The target is the DNA sulfur modification protein DndE from Campylobacterota.

Target sequence: MIRTTQDIENYIYPLSKMLNLENEPKWVILRFMINISLSLEQPYEEEKIESFDGKEYRLEQITGEGKGSEDFTKLFWDMIEVFDDKTITSKRQLEENLQKHIIRGYLILKTSLKHDSNIFEFLGQDF

Starting minibinder sequence: MTSEEILKRMEELAKNEDLTPEELQEFVELLKEMAKKGEDALEEAKRYFRIAKKRIIRLMFLER

Computed backbone of the complex, before any changes:
Amino acid sequence: MIRTTQDIENYIYPLSKMLNLENEPKWVILRFMINISLSLEQPYEEEKIESFDGKEYRLEQITGEGKGSEDFTKLFWDMIEVFDDKTITSKRQLEENLQKHIIRGYLILKTSLKHDSNIFEFLGQDF
Amino acid sequence: MTSEEILKRMEELAKNEDLTPEELQEFVELLKEMAKKGEDALEEAKRYFRIAKKRIIRLMFLER
């Protein structure tokens, strides 16, 4: 299971509106957070999280495993290994790393994406 | 593939405005191959990926 904080859960809907994705499932918004985190030039540094007081998601919801063209399992696995200089050998390790990237992606977006920002201009910035 | 061949292909993919899902997967596999080689060129390969990141996010979320 992949777990979130309440702060992340509270941010999903506002972010979905900014992205014109308000009709999509919540895990699509979490995938966006993962992609923001994996676009950072720095490897993920371990951050201590005291409480996971949000919701739980199945790995298959986040990755799209078994969904054909919407299955991003290999993409996320390969991106984590490349950008974080890690070896992932199990689905449990994939879950743990995706959970951490959700948290970092949230923090990047919360601090850097202004309410009135053009999303394509934001994506062109170094973060 | 050699590091030079990988970089040339990644440059071609980075310029493609209409990446397909198959081309996106190829891009990531080439990046992973470069990382496995442990070549000095890995940072150049990452630069090509960052150039394409806007299109990658667009493919996954905004133009599905």

All structures and binding effects described here are computed predictions rather than measurements.

The first round makes the binder edits K32→E, A35→T and F61→P. K32 forms salt bridges with target D78 and E81, A35 has no stable contact, and F61 lies against target V28, R31, F32 and N35. Predicted binding is reduced, so the starting design remains the parent sequence. The variant cannot be placed reliably; charge repulsion and a proline disrupting helix 3 are both plausible causes.

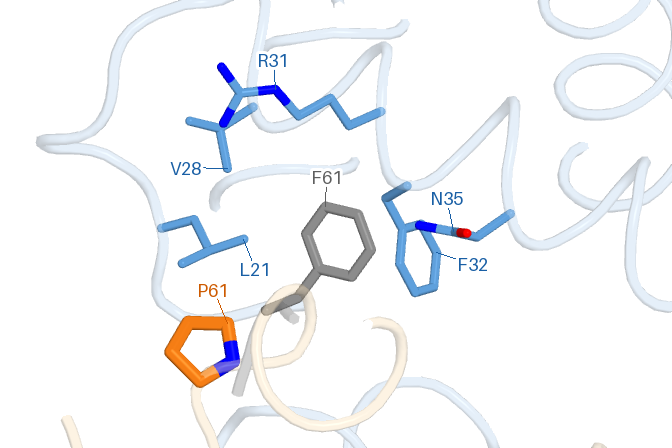
F61→P (old side chain gray, new orange) with target V28, R31, F32 and N35 (blue). These views use one predicted model apiece and draw its polar contacts as dashes; the description keeps to bonds found in a majority of the models.

Round 2 combines P21→L, at a position without a stable contact, with L62→W, where leucine touches target F120. The modelled interface improves greatly, and both edits are kept. Binder L21 meets target S69 and F72, while W62 hydrogen-bonds to the target L19 backbone and contacts target L21, F32, I119, F120 and L123. Either edit may help by burying more nonpolar surface.

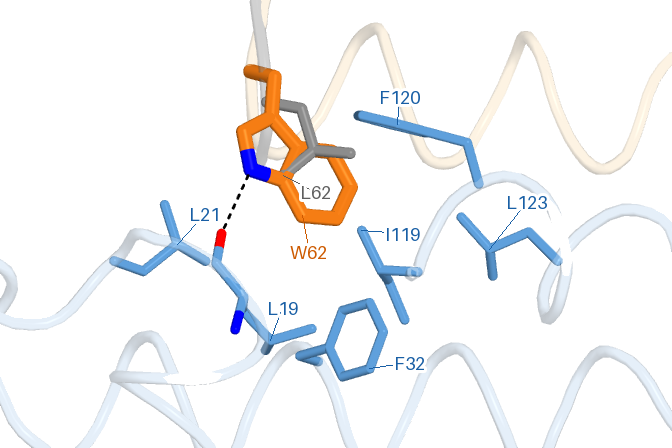
L62→W with target L19, L21, F32, I119, F120 and L123.

Round 3 tests K54→P and L59→Y. K54 rests on target L123, and L59 has no steady partner. The variant ranks better and becomes the parent sequence. P54 retains the contact, Y59 grazes target S69, and binder K46 and K53 gain contacts as Q25 loses its own. These shifts do not clearly explain the gain.

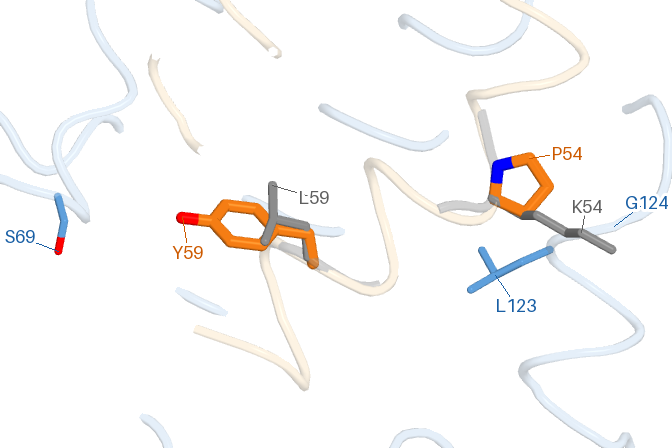
K54→P and L59→Y with target S69, L123 and G124.

Round 4 introduces V28→I and R58→L. Binder V28 sits against target L75, D78 and M79, and R58 against target F120. The pair is computed to be unfavorable and is dropped. I28 keeps the same partners and L58 adds target F32 and L123, but binder F49 loses target M79. Losses elsewhere may outweigh the added packing.

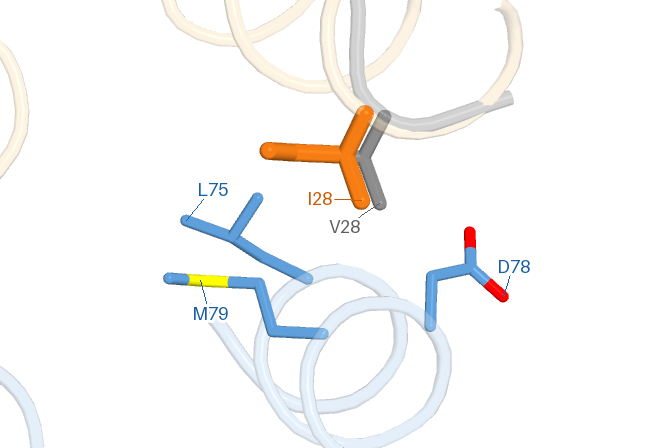
V28→I with target L75, D78 and M79.

Round 5 repeats V28→I alongside E29→S and M60→Q. E29 pairs with target K74 but lies near the acidic D78; M60 touches target N35, F72, L75 and F76. Predicted binding is improved, and all three edits carry forward. I28 keeps valine's partners, S29 makes only light contact, and Q60 hydrogen-bonds to target N35 while retaining F72. The new bond and relief of charge repulsion may both contribute.

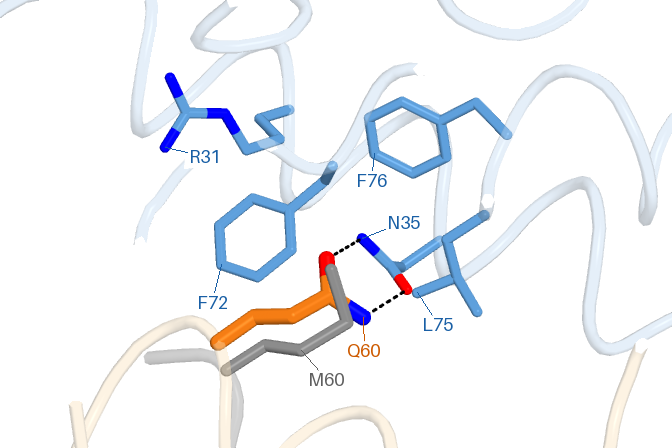
M60→Q with target N35, F72, L75 and F76.

In round 6, L21→S replaces the leucine on target S69 and F72, and F49→Y alters the ring on target E41, M79 and F83. The variant ranks far worse and is discarded. S21 only brushes target S69, whereas Y49 keeps its partners. Lost packing on target F72 is a likely cause, though burying the tyrosine hydroxyl could also be costly.

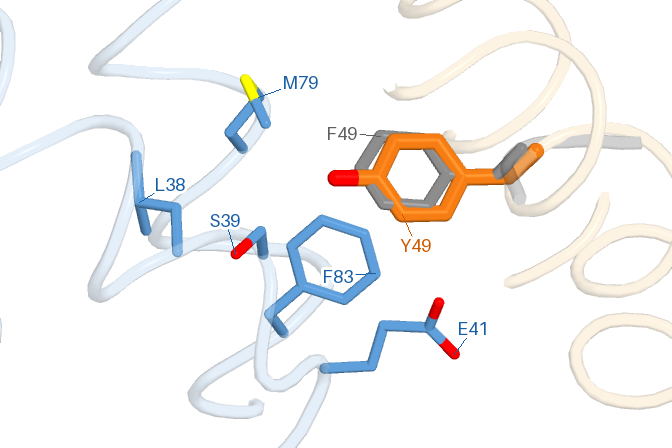
F49→Y with target E41, M79 and F83.

Round 7 makes I28→V, F49→M and K53→S. I28 and F49 both touch target M79, while K53 contacts target S39 and hydrogen-bonds to the Q125 backbone. The modelled interface deteriorates sharply, and the parent sequence stands. Valine retains isoleucine's contacts, but M49 loses target E41 and S53 loses the hydrogen bond, suggesting looser anchoring of helix 3.

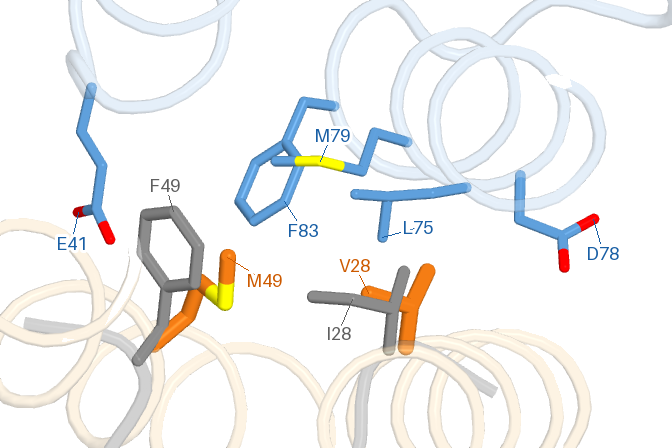
I28→V and F49→M with target E41, L75, D78, M79 and F83.

Round 8 pairs F61→L with W62→Y. F61 touches target L21, V28, R31 and F32; W62 covers the neighboring hydrophobic patch and bonds to the target L19 backbone. The edits are predicted to strengthen binding and enter the parent sequence. L61 retains target L21 and F32, Y62 keeps the backbone bond, and binder R64 gains target V28. The smaller side chains may fit more comfortably despite touching less.

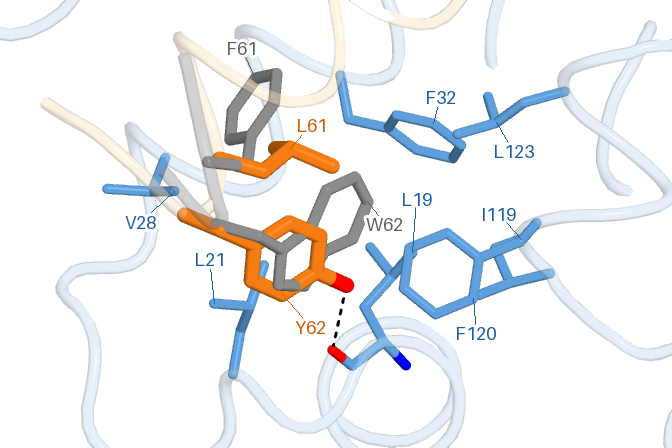
F61→L and W62→Y with target L19, L21, V28, F32 and F120.

Round 9 tests L24→F, I28→V and L61→Y. L24 skims target L75, I28 contacts target L75, D78 and M79, and L61 meets target L21 and F32. The set is computed to be strongly unfavorable and is not kept. Y61 hydrogen-bonds to target N35 and the F32 backbone, but binder Y59 and R64 lose packing. The larger ring may displace the helix end.

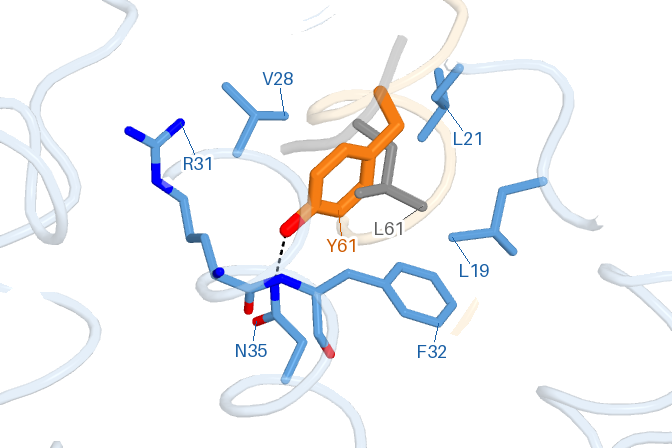
L61→Y with target L21, V28, F32 and N35.

Round 10 makes L31→F, where leucine touches target V82 and F83, and Q60→I, where glutamine bonds to target N35. Predicted binding is reduced, and neither edit is retained. F31 keeps the same partners, while I60 lies against target R31 and F72. Its side chain cannot form the hydrogen bond, which may explain the decline.

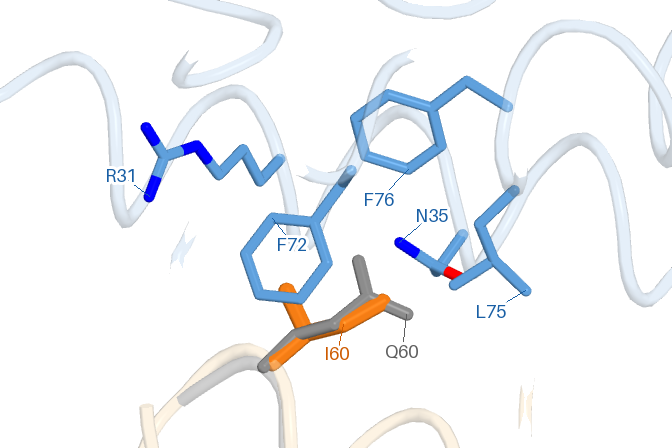
Q60→I with target R31, N35 and F72.

In round 11, L24→T and Q25→T replace residues that graze target L75 and rest on target K74, respectively. The variant ranks worse and is set aside. Both threonines pack against those same partners, so the contacts offer no explanation. Threonine's lower helix propensity might destabilize helix 2.

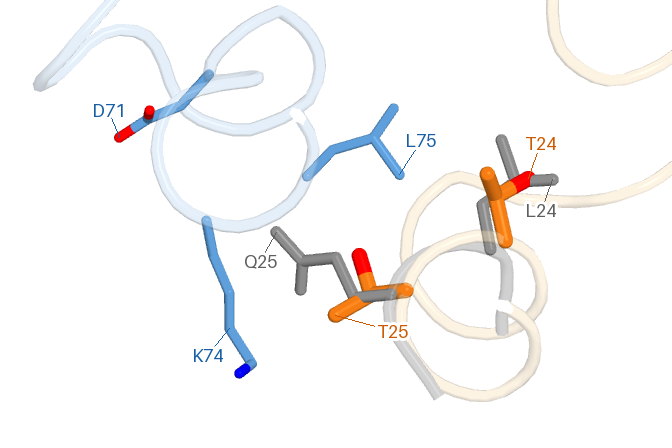
L24→T and Q25→T with target D71, K74 and L75.

Round 12 combines R50→A and Q60→R. R50 forms a salt bridge with target E41, and Q60 contacts target N35 and F72. The pair is predicted to weaken binding greatly and is rejected. No dependable bound arrangement emerges. Alanine cannot form the salt bridge, and a long cation near target R31 may be repelled.

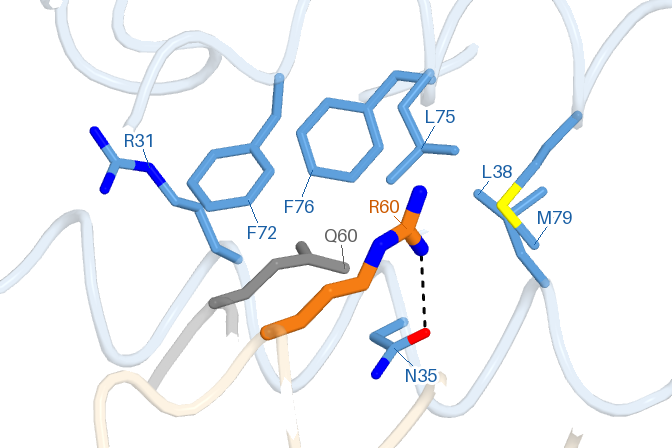
Q60→R with target R31, N35 and F72.

Round 13 introduces K32→Y, F49→D and R64→N. K32 pairs with target D78 and E81, F49 touches target E41, M79 and F83, and R64 pairs with target E24. The variant ranks far worse, leaving the parent sequence in place. Its position on the target is uncertain, plausibly because the edits remove salt bridges and put an acid on a largely nonpolar patch.

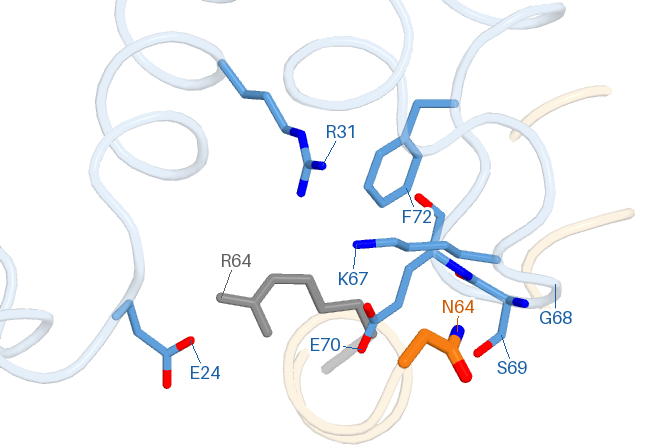
R64→N laid onto the parent's pose, with target E24, R31, E70 and F72.

Round 14 makes Q60→Y and R64→E, at residues that bond to target N35 and pair with target E24, respectively. The modelled interface deteriorates markedly, and both edits are dropped. Y60 packs broadly, including on target L75 and F76, but lacks the hydrogen bond; E64 only skims target S69 and E70. Charge reversal beside the target's acids probably contributes.

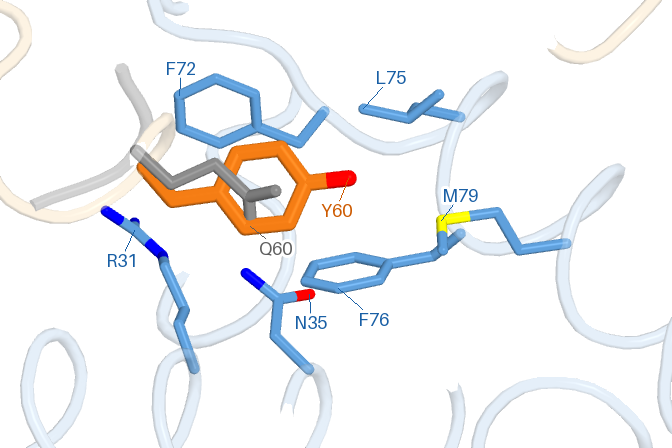
Q60→Y with target R31, N35, F72, L75 and F76.

Round 15 tests L31→V and R50→K. L31 lies on target V82 and F83, and R50 pairs with target E41. The combination is computed to be unfavorable and is not adopted. Both replacements hardly reach those partners, and the salt bridge disappears, suggesting that length matters even when chemistry is conserved.

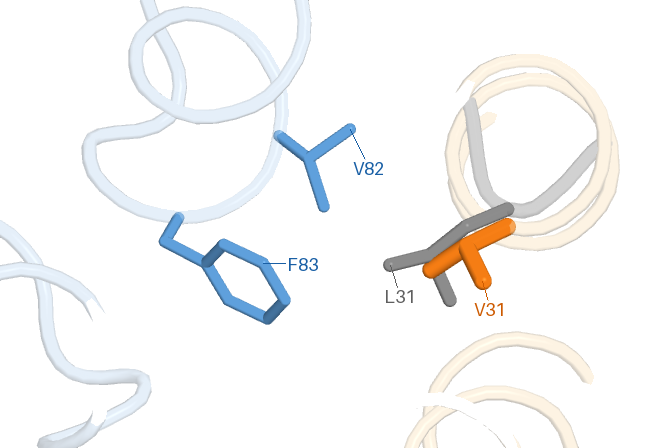
L31→V with target V82 and F83.

Round 16 combines F49→M, Q60→V and Y62→W. F49 touches target E41, M79 and F83, while Q60 and Y62 hydrogen-bond to target N35 and L19, respectively. Predicted binding is greatly reduced, so the parent sequence stays. M49 loses target M79, and both hydrogen bonds vanish along with binder R50's salt bridge. W62 reaches target F120, apparently too little compensation.

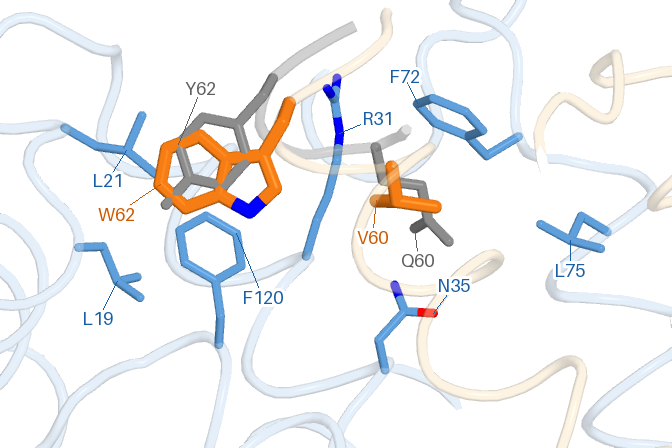
Q60→V and Y62→W with target L19, L21, N35, F72 and F120.

Round 17 makes K46→R and K53→G. K46 touches target F83 and bonds to the E41 backbone; K53 touches target S39 and bonds to the Q125 backbone. Predicted binding is essentially unchanged, and the parent sequence is retained. Both hydrogen bonds are lost, but binder R50 and P54 now meet target F127, which may compensate.

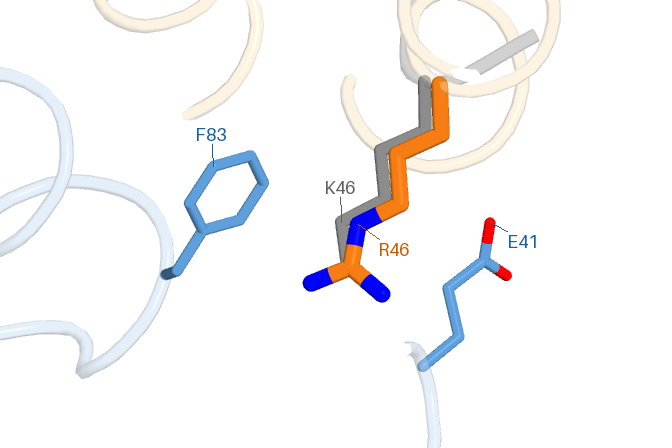
K46→R with target E41 and F83.

Round 18 pairs P54→R with Y59→F. P54 lightly touches target L123 and G124, while Y59 now rests on target F72 and bonds to the S69 backbone. The variant ranks far worse and is discarded. R54 contacts target L123 and F59 retains target F72, but the hydroxyl's bond is gone and binder K46 loses target E41. Either loss could contribute.

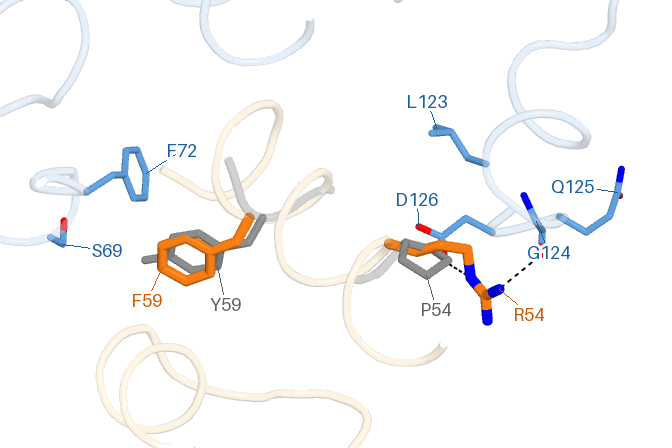
P54→R and Y59→F with target S69, F72, L123 and G124.

The best design is the one from round 8, carrying P21→L, V28→I, E29→S, K54→P, L59→Y, M60→Q, F61→L and L62→Y. It ranks far better than the start, and its interface is predicted with confidence.

Final sequence: MTSEEILKRMEELAKNEDLTLEELQEFISLLKEMAKKGEDALEEAKRYFRIAKPRIIRYQLYER

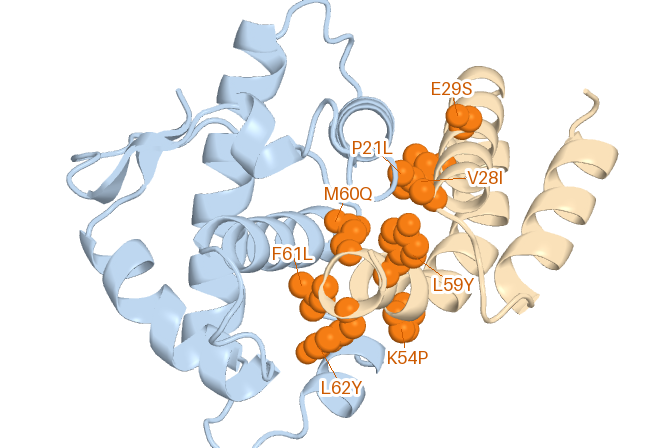
The final complex, with the target pale blue, the binder pale orange and the changed side chains as orange spheres.

On binder helix 2, the predictions favor aliphatic side chains with enough reach: L21 on target F72, I28 on target L75 and M79, and L31 on target V82 and F83. On helix 3, they favor F49 against target M79 and F83, and I57 and L61 against target F32. Hydrogen bonds accompany this packing, from Y59 to the target S69 backbone, Q60 to target N35, and Y62 to the target L19 backbone. Basic residues complement the target's acids, with K32 at target D78 and E81, R50 at target E41, and R64 at target E24, while neutral S29 suits target D78. Binder positions 46 and 53 appear more tolerant.

Because every round combines edits, these individual preferences remain inferences. The predictions disfavor variants that shorten binder residue 21 or 31, replace F49 or Q60, remove the Y59 hydroxyl, put proline or tyrosine at 61, or give up the salt bridges at 32, 50 and 64.